Reading a three-helix binder against a bacterial sulfotransferase domain

Target, a sulfotransferase domain-containing protein from Bacteria: MPKPNLIIAGCQKSGTTWLHSCLRKSTHIFGSKIKELNFFNSVDFEKNSESYLGHFPPTEGAQYYMESTPHYFQLPSGRIDTARNIESYLDDPKIIVIFRNPVSRYESAYVHHIMKGRITYRSIIKEFSDENKMLTLGRYAEVLRYWRTIFPDLLVLFHDDLDRDPESLVQNVMNYLNLDNDIEPDDLLFRSNDKIIKADKLDLNWPRMPKLSNDLRKRLVDYYQDDIEELETLTGRDLKHWTK
Starting binder, a minibinder of 65 residues: MEEKYKKALTSFFRFLKKLGVPYMEAFELMDDMSQILIEKYKASEKEQAEIFEFMLELIAVYLED

In silico complex, binder last:
Amino acid sequence: MPKPNLIIAGCQKSGTTWLHSCLRKSTHIFGSKIKELNFFNSVDFEKNSESYLGHFPPTEGAQYYMESTPHYFQLPSGRIDTARNIESYLDDPKIIVIFRNPVSRYESAYVHHIMKGRITYRSIIKEFSDENKMLTLGRYAEVLRYWRTIFPDLLVLFHDDLDRDPESLVQNVMNYLNLDNDIEPDDLLFRSNDKIIKADKLDLNWPRMPKLSNDLRKRLVDYYQDDIEELETLTGRDLKHWTK
Amino acid sequence: MEEKYKKALTSFFRFLKKLGVPYMEAFELMDDMSQILIEKYKASEKEQAEIFEFMLELIAVYLED
Repeated sequence: MPKPNLIIAGCQKSGTTWLHSCLRKSTHIFGSKIKELNFFNSVDFEKNSESYLGHFPPTEGAQYYMESTPHYFQLPSGRIDTARNIESYLDDPKIIVIFRNPVSRYESAYVHHIMKGRITYRSIIKEFSDENKMLTLGRYAEVLRYWRTIFPDLLVLFHDDLDRDPESLVQNVMNYLNLDNDIEPDDLLFRSNDKIIKADKLDLNWPRMPKLSNDLRKRLVDYYQDDIEELETLTGRDLKHWTK
Repeated sequence: MEEKYKKALTSFFRFLKKLGVPYMEAFELMDDMSQILIEKYKASEKEQAEIFEFMLELIAVYLED
């Protein structure tokens, strides 16, 4: 069983599922059928090696075996240092992280917890809370600084580019991997067939998608300001639009 | 794939279309619903792969009327 050599390590609510799904359309990339394998972020992770490697059957033409676990992108905590676990177990893997405007990420996380029943539905989100790490998971800069000491060739992507120009984002990844880009532009939006899916009447009764209040949005911008500025320094990317 | 997964994902898909949710937001929300179902029903690895593929099949027709 080949070991994976491409890891999408972060971040939660930042487009990793889309990226995984697009990249595995390449004949050069085998993507695991299950996302969020959560192998490297556990104590004594090597005990699960047989199960983990079972996700990567030898595949003709594959130059990369990819998995995506957005929970990997963290600082060391307790007995778990995910970046070191990856480095010690894998042979010079390619590492990708994708960052999203942390204010938008917070909104997405809040909606997720409403869907899970952890938070009661509200059409206007007013709560400033780190419950379930909703605030903490949007602070990227210190984690990036640490991971680059272990993976100096780590590729940073931005969810903004996914929205604005997904073709260029995917091309950037294929260049990073030194692969010919065989992913068709039409495949980036997952338009395949014209099956009409007939479904029962909707059970959800939300009158609208939850949105941040203006006051909460401003408070979140203030909260993330210093982290965003550090991220600009670390990446060289102009992120002024995240604080507007 | 079991009917409970298909029913839940399809119902949520139609809800998102009815609300006019933009494509990328809908993609991410369908992924969220998939993960919620996996946790709720303690889906096996085989079921997780089937749920993921079915979610992608739904999203593939999201922009179609």

Sulfotransferases transfer sulfuryl groups to acceptor molecules. The structures described here were computed, and every verdict of better or worse comes from predicted interface scores, not from measured affinities.

The binder is a bundle of three helices. In the starting model, helix 1 lay along a target loop running from Ile197 to Met209, with the binder's Phe12 and Phe15 reaching Leu204 and, respectively, Met115 and Trp206. Helix 2 crossed the middle of the site. Its Phe27 sat against the target's Thr17, Trp18 and Phe190, while its acids faced basic target residues: Glu28 with Arg100, Asp32 with Lys13, and Glu39 with Lys116. Helix 3 placed Phe52 among the target's Thr17, His20, Arg24 and Lys35, paired Glu53 with Arg24, and ran on towards Phe190 and Ser192. The site therefore mixes greasy patches with a good deal of positive charge.

The first round made two replacements, tyrosine in place of Phe13 on helix 1 and asparagine in place of Glu64 in the tail after helix 3. The interface score for the pair against the target was predicted to be better than that of the starting design, and both were carried forward. Residue 13 had no lasting contact with the target as phenylalanine and none as tyrosine. At position 64, glutamate had only grazed the target's Asn193, whereas the asparagine side chain hydrogen-bonded to the backbone of Ser192. That new bond is a plausible source of the gain, but the two replacements were not separated, so the share of each is unknown.

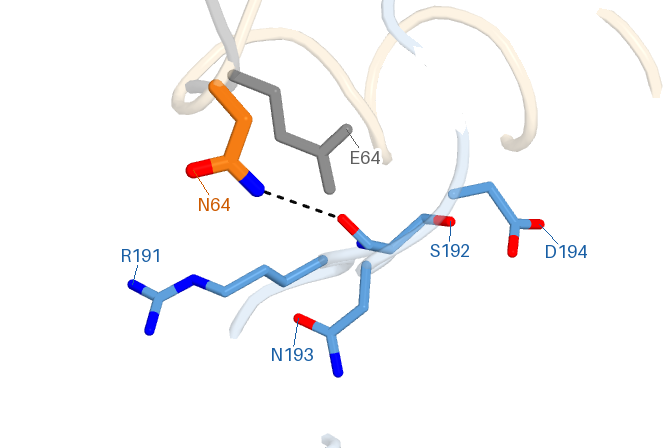
Asparagine in place of Glu64 on the binder, with the old side chain in gray, the new one in orange, and the target's Arg191, Ser192, Asn193 and Asp194 in blue. Only one of the repeated predictions is pictured each time, with dashes for its possible hydrogen bonds; the discussion ignores those that don't recur across predictions.

The next round put serine in place of Ala60, near the end of helix 3. What this replacement produced, where the target is concerned, was weaker predicted binding, and the current lead stayed as it was. Alanine had rested on the target's Phe190 and Arg191 while its backbone bonded to that of Ser192. Serine kept a backbone hydrogen bond to Ser192 but lost the side-chain packing. Elsewhere, the binder's Tyr23 came away from Leu189 and Met24 reached Asp163. A small nonpolar side chain probably suits this spot beside Phe190 better than a hydroxyl does.

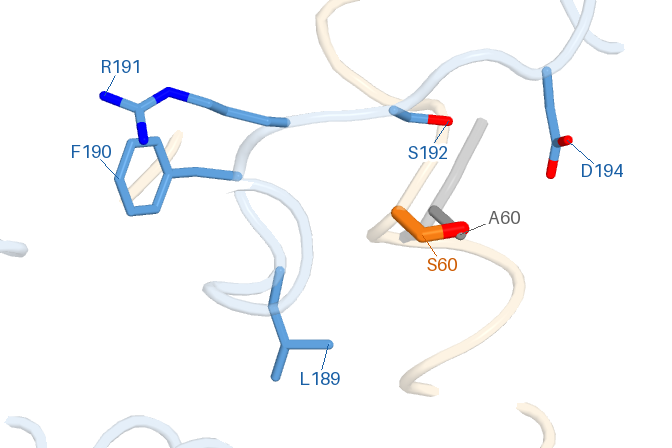
Serine in place of Ala60 on the binder, shown with the target's Leu189, Phe190, Arg191, Ser192 and Asp194.

Then came tyrosine in place of Glu53 on helix 3. With it, the overall complex seemed just as tightly bound in the prediction, so the lead was kept. The glutamate had formed a salt bridge with the target's Arg24; the tyrosine settled on nothing in particular, and Phe52 next door lost its own contact with Arg24. Against that, the binder's Ser11 gained a hydrogen bond to the backbone of Lys201. The salt bridge appears to have been worth little overall, perhaps because the small changes elsewhere made up for it.

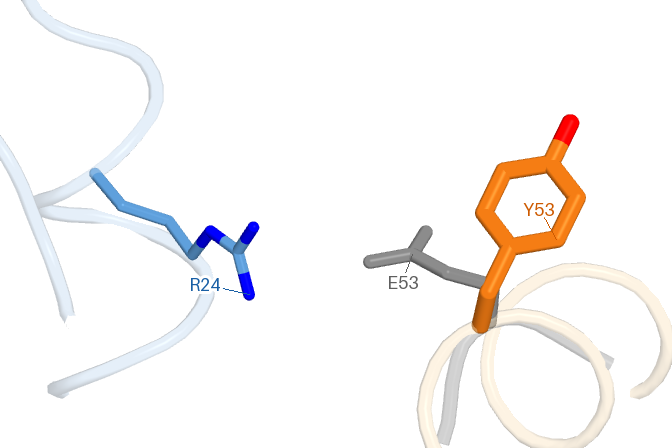
Tyrosine in place of Glu53 on the binder, shown with the target's Arg24.

Two replacements followed together: tyrosine in place of Phe12 on helix 1 and asparagine in place of Ile59 on helix 3. The predicted affinity showed a large decline from the current lead, which was retained. Tyr12 still lay against the target's Met115 and Leu204 and even added Leu202, while residue 59 touched Phe190 only lightly before and after. The contact list alone thus does not account for so large a loss. Both replacements brought a polar group to a nonpolar position, which may be the cost, but nothing here says which of them mattered more.

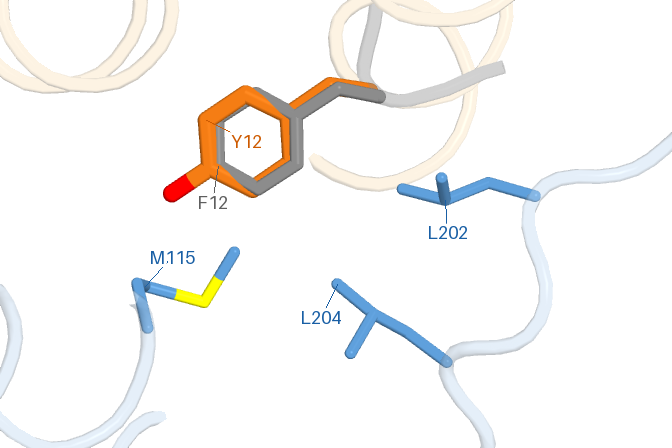
Tyrosine in place of Phe12 on the binder, shown with the target's Met115, Leu202 and Leu204.

Position 12 was visited again, this time with methionine in place of Phe12 and nothing else altered. The interface score was predicted to be about equal to that of the current lead, and phenylalanine was kept. Methionine lay against the same two target residues, Met115 and Leu204. The binder's Phe15 lost a contact with Leu202, and Ser11 gained a hydrogen bond to the backbone of Asp203. The likeliest reading is that this greasy patch accepts either nonpolar side chain.

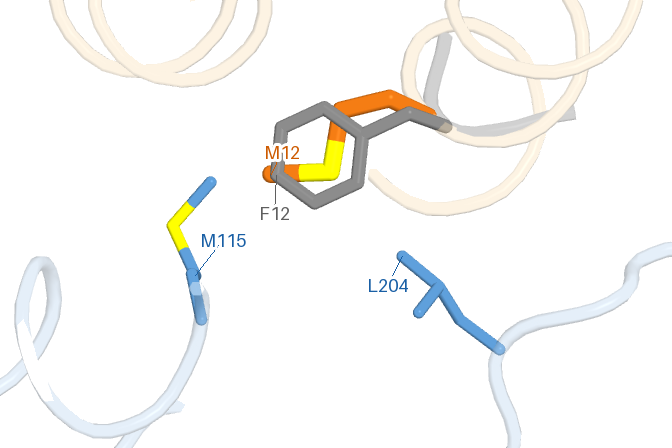
Methionine in place of Phe12 on the binder, shown with the target's Met115 and Leu204.

On helix 2, asparagine was placed where Met33 had been. What this replacement produced, where the target is concerned, was tighter predicted binding, and it joined the lead. Methionine had leaned on the target's Met115; asparagine made only a glancing contact there. Other changes were mixed: Ser11 now bonded to the backbone of Asp203, while Arg14 lost a bond to the backbone of Ile197. Since direct contact shrank, the contacts do not explain the gain. Possibly the position is exposed enough for a polar side chain to be more at home.

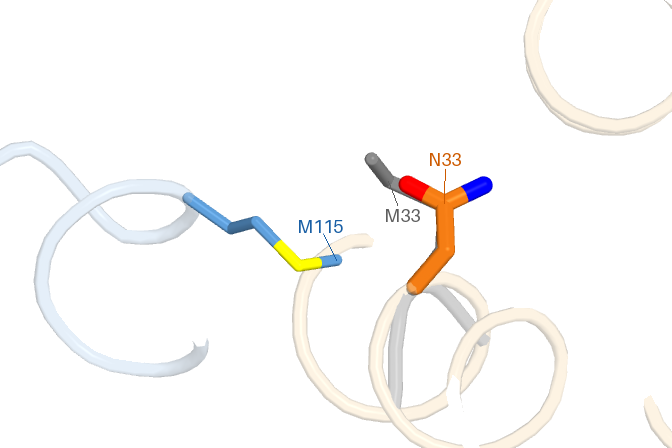
Asparagine in place of Met33 on the binder, shown with the target's Met115.

Helix 1 then received arginine in place of Lys7 and glutamate in place of Ser11. With the pair, the overall complex seemed far more loosely bound in the prediction, and neither was kept. Ser11 had hydrogen-bonded to the backbone of the target's Lys201 and Asp203. Glu11 lost those bonds and brought a negative charge close to Asp203, which is also negative. Arg7 moved from the neighbourhood of Lys201 to a faint contact with Asp200. Repulsion between the two acids is a reasonable suspect, though the replacements were made together and cannot be judged singly.

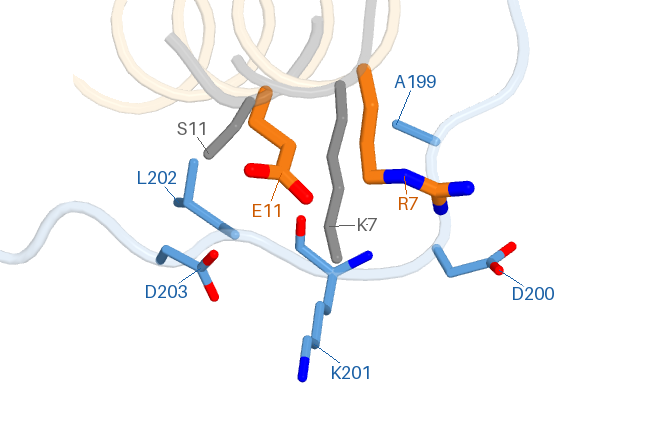
Glutamate in place of Ser11 and arginine in place of Lys7 on the binder, shown with the target's Ala199, Asp200, Lys201, Leu202 and Asp203.

Two aromatic positions changed in the following round, with tryptophan in place of Phe15 on helix 1 and valine in place of Phe27 on helix 2. The predicted affinity fell far below that of the current lead, which was left unaltered. Trp15 held on to the target's Leu204 and Trp206 and exchanged Asn205 for Met209. Val27 kept Thr17 but lost Trp18 and Phe190, and the binder's Glu28 lost its salt bridge with Arg100. Valine's smaller size probably left the aromatic patch poorly filled, but the effect of the tryptophan was not isolated.

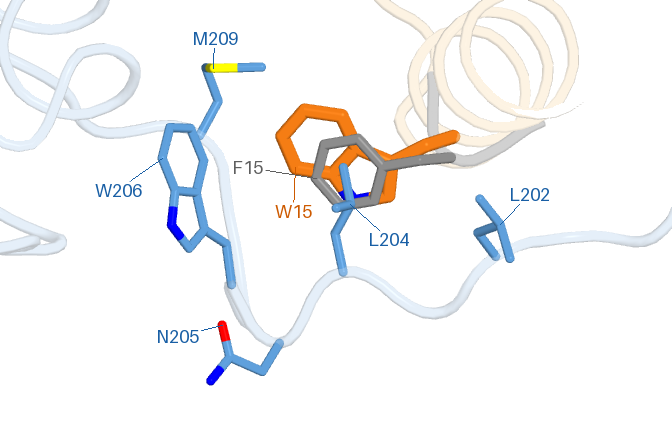
Tryptophan in place of Phe15 on the binder, shown with the target's Leu202, Leu204, Asn205, Trp206 and Met209.

Position 33 came up once more, with proline in place of Asn33. The interface score was predicted to be far worse than that of the current lead, so asparagine stayed. Here the prediction could not settle on a reliable arrangement of the complex, and there are no contacts worth comparing. Proline is a poor fit inside a helix, and a disturbed helix 2 is the probable reason.

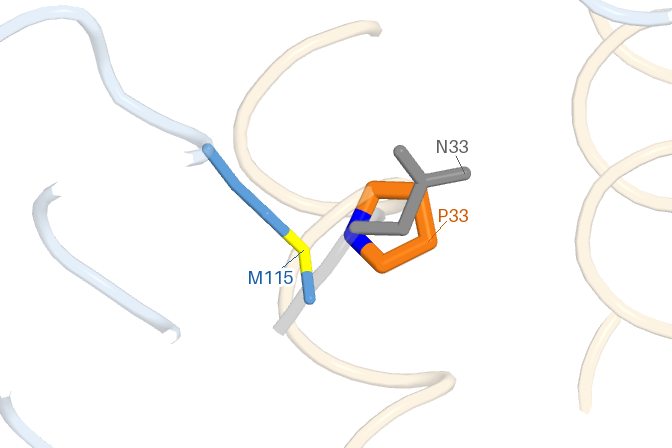
Proline in place of Asn33 on the binder, shown with the target's Met115.

The same residue was next replaced by leucine. What leucine in place of Asn33 produced, where the target is concerned, was much weaker predicted binding, and the lead again stood. Leucine touched the target's Met115 as lightly as asparagine had. Elsewhere, the binder's Lys7 gained a salt bridge with Asp200, and Ser11 shifted its backbone hydrogen bond from Asp203 to Asp200. None of this explains a large loss. It does fit the idea that a greasy side chain gains little at this position.

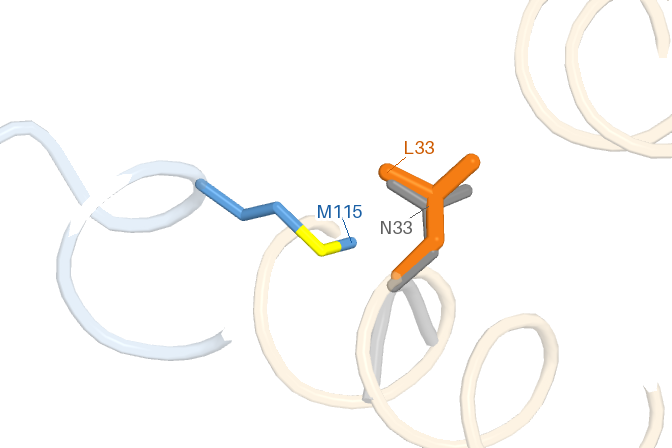
Leucine in place of Asn33 on the binder, shown with the target's Met115.

Aspartate in place of Phe15 tested helix 1 with a single replacement. With it, the overall complex seemed far more loosely bound in the prediction, and phenylalanine was retained. Phe15 had covered the target's Leu204, Asn205 and Trp206. Asp15 kept only Leu204, adding a hydrogen bond to its backbone, and the binder's Ser11 lost its bond to the backbone of Asp203. A small charged group is presumably a poor substitute for an aromatic ring beside Trp206, even with one new hydrogen bond.

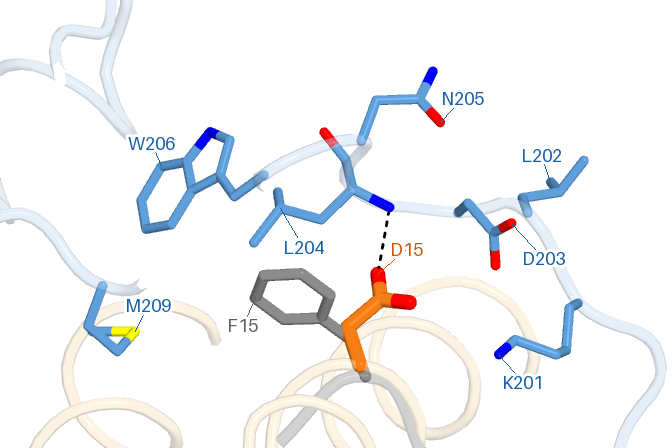
Aspartate in place of Phe15 on the binder, shown with the target's Lys201, Leu202, Asp203, Leu204, Asn205, Trp206 and Met209.

Attention returned to the tail, with aspartate in place of Asn64. The predicted affinity showed a large decline from the current lead, and asparagine remained. Its side-chain bond to the backbone of the target's Ser192 disappeared, and aspartate found no lasting partner. The binder's Val61 also lost Ile197, although Ala60 regained contact with Phe190 and Ser192. The two side chains are close in size, so the likely difference is the swap of a neutral amide for a negative charge.

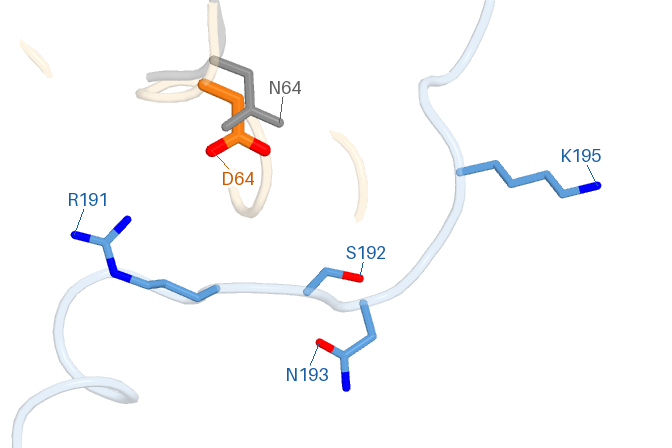
Aspartate in place of Asn64 on the binder, shown with the target's Arg191, Ser192, Asn193 and Lys195.

Serine in place of Arg14 was the next replacement, on the face of helix 1 near the target's Ala199. The interface score was predicted to be better than that of the current lead, and serine was carried forward. Arginine had merely lain against Ala199; the serine side chain hydrogen-bonded to that residue's backbone. The binder's Tyr23 also moved its hydrogen bond from the backbone of Phe190 to that of Leu189. A short polar side chain seems to suit this close approach to the loop better than a long charged one.

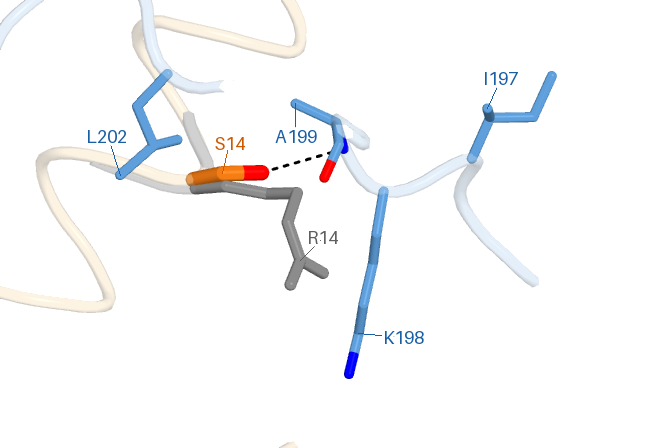
Serine in place of Arg14 on the binder, shown with the target's Ile197, Lys198, Ala199 and Leu202.

Helix 3 was then given tyrosine in place of Phe52. What this replacement produced, where the target is concerned, was essentially unaltered predicted binding, and phenylalanine was kept. Tyrosine still lay against His20, Arg24 and Lys35. It lost Thr17 and gained a hydrogen bond to Ser21. The shared aromatic ring probably does most of the work, with the added hydroxyl roughly paying its own way.

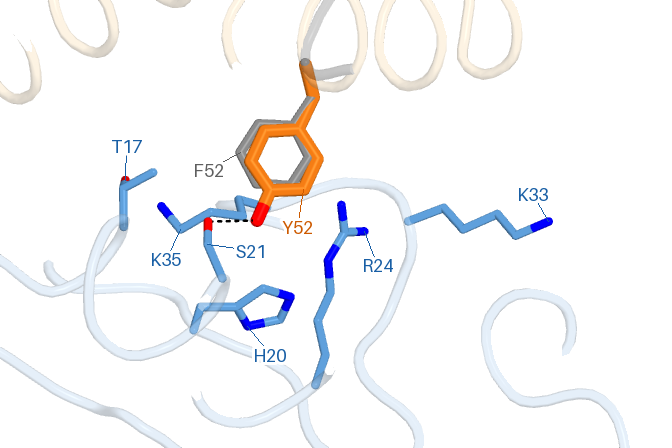
Tyrosine in place of Phe52 on the binder, shown with the target's Thr17, His20, Ser21, Arg24, Lys33 and Lys35.

Another round changed helix 2 twice, with tyrosine in place of Phe27 and aspartate in place of Ile36. With both, the overall complex seemed more loosely bound in the prediction, and the lead was unchanged. Tyr27 kept Thr17 and Trp18, lost Phe190 and gained a hydrogen bond to Ser21. Asp36 gave up Met115 but formed a salt bridge with Lys116 and a hydrogen bond to His112. Meanwhile, the binder's Glu28 lost both Arg100 and His159. The new polar contacts apparently did not repay the lost ones, though the two replacements cannot be weighed apart.

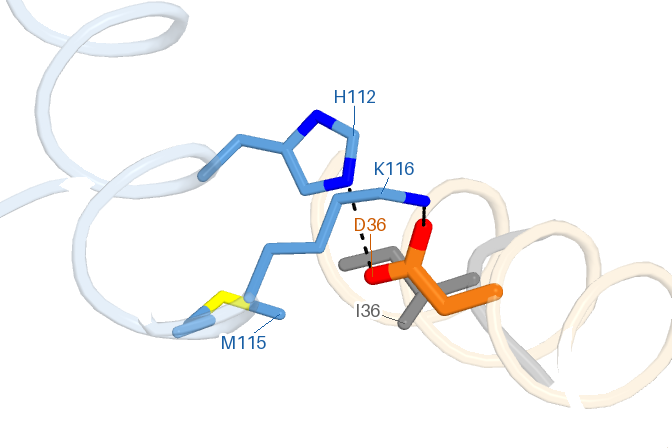
Aspartate in place of Ile36 on the binder, shown with the target's His112, Met115 and Lys116.

The best design overall was therefore the lead carrying Tyr13, Ser14, Asn33 and Asn64, predicted to be far better than the starting binder.

Final design: MEEKYKKALTSFYSFLKKLGVPYMEAFELMDDNSQILIEKYKASEKEQAEIFEFMLELIAVYLND

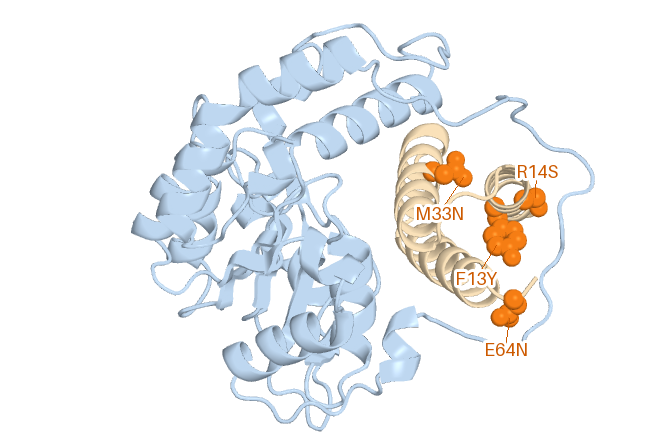
The whole final complex, with the target in pale blue, the binder in pale orange, and the side chains that differ from the start as orange spheres.

The predictions favor a binder that meets this target with greasy and aromatic side chains at the core and well-placed polar ones around it. Position 15 wants a ring against Leu204 and Trp206, and aspartate there should be avoided. Position 12 wants a nonpolar side chain, with phenylalanine and methionine about equal. Position 52 wants an aromatic one, either phenylalanine or tyrosine. Position 27 appears to want phenylalanine against Trp18 and Phe190, and position 36 a nonpolar side chain near Met115, although the evidence at both comes only from paired replacements.

Around that core, serine at 14 and asparagine at 64 can hydrogen-bond to the target's backbone, while position 60 should stay small and nonpolar. Asparagine is favored at 33 over methionine, leucine and proline, for reasons the contacts leave open. Acids on helix 2 match the target's Arg100, Lys13 and Lys116, but those pairings were never tested directly, and the salt bridge from Glu53 to Arg24 proved dispensable in the prediction. An acid at 11, near the target's Asp203, looks unwise, with the caution that it was tried only alongside another change.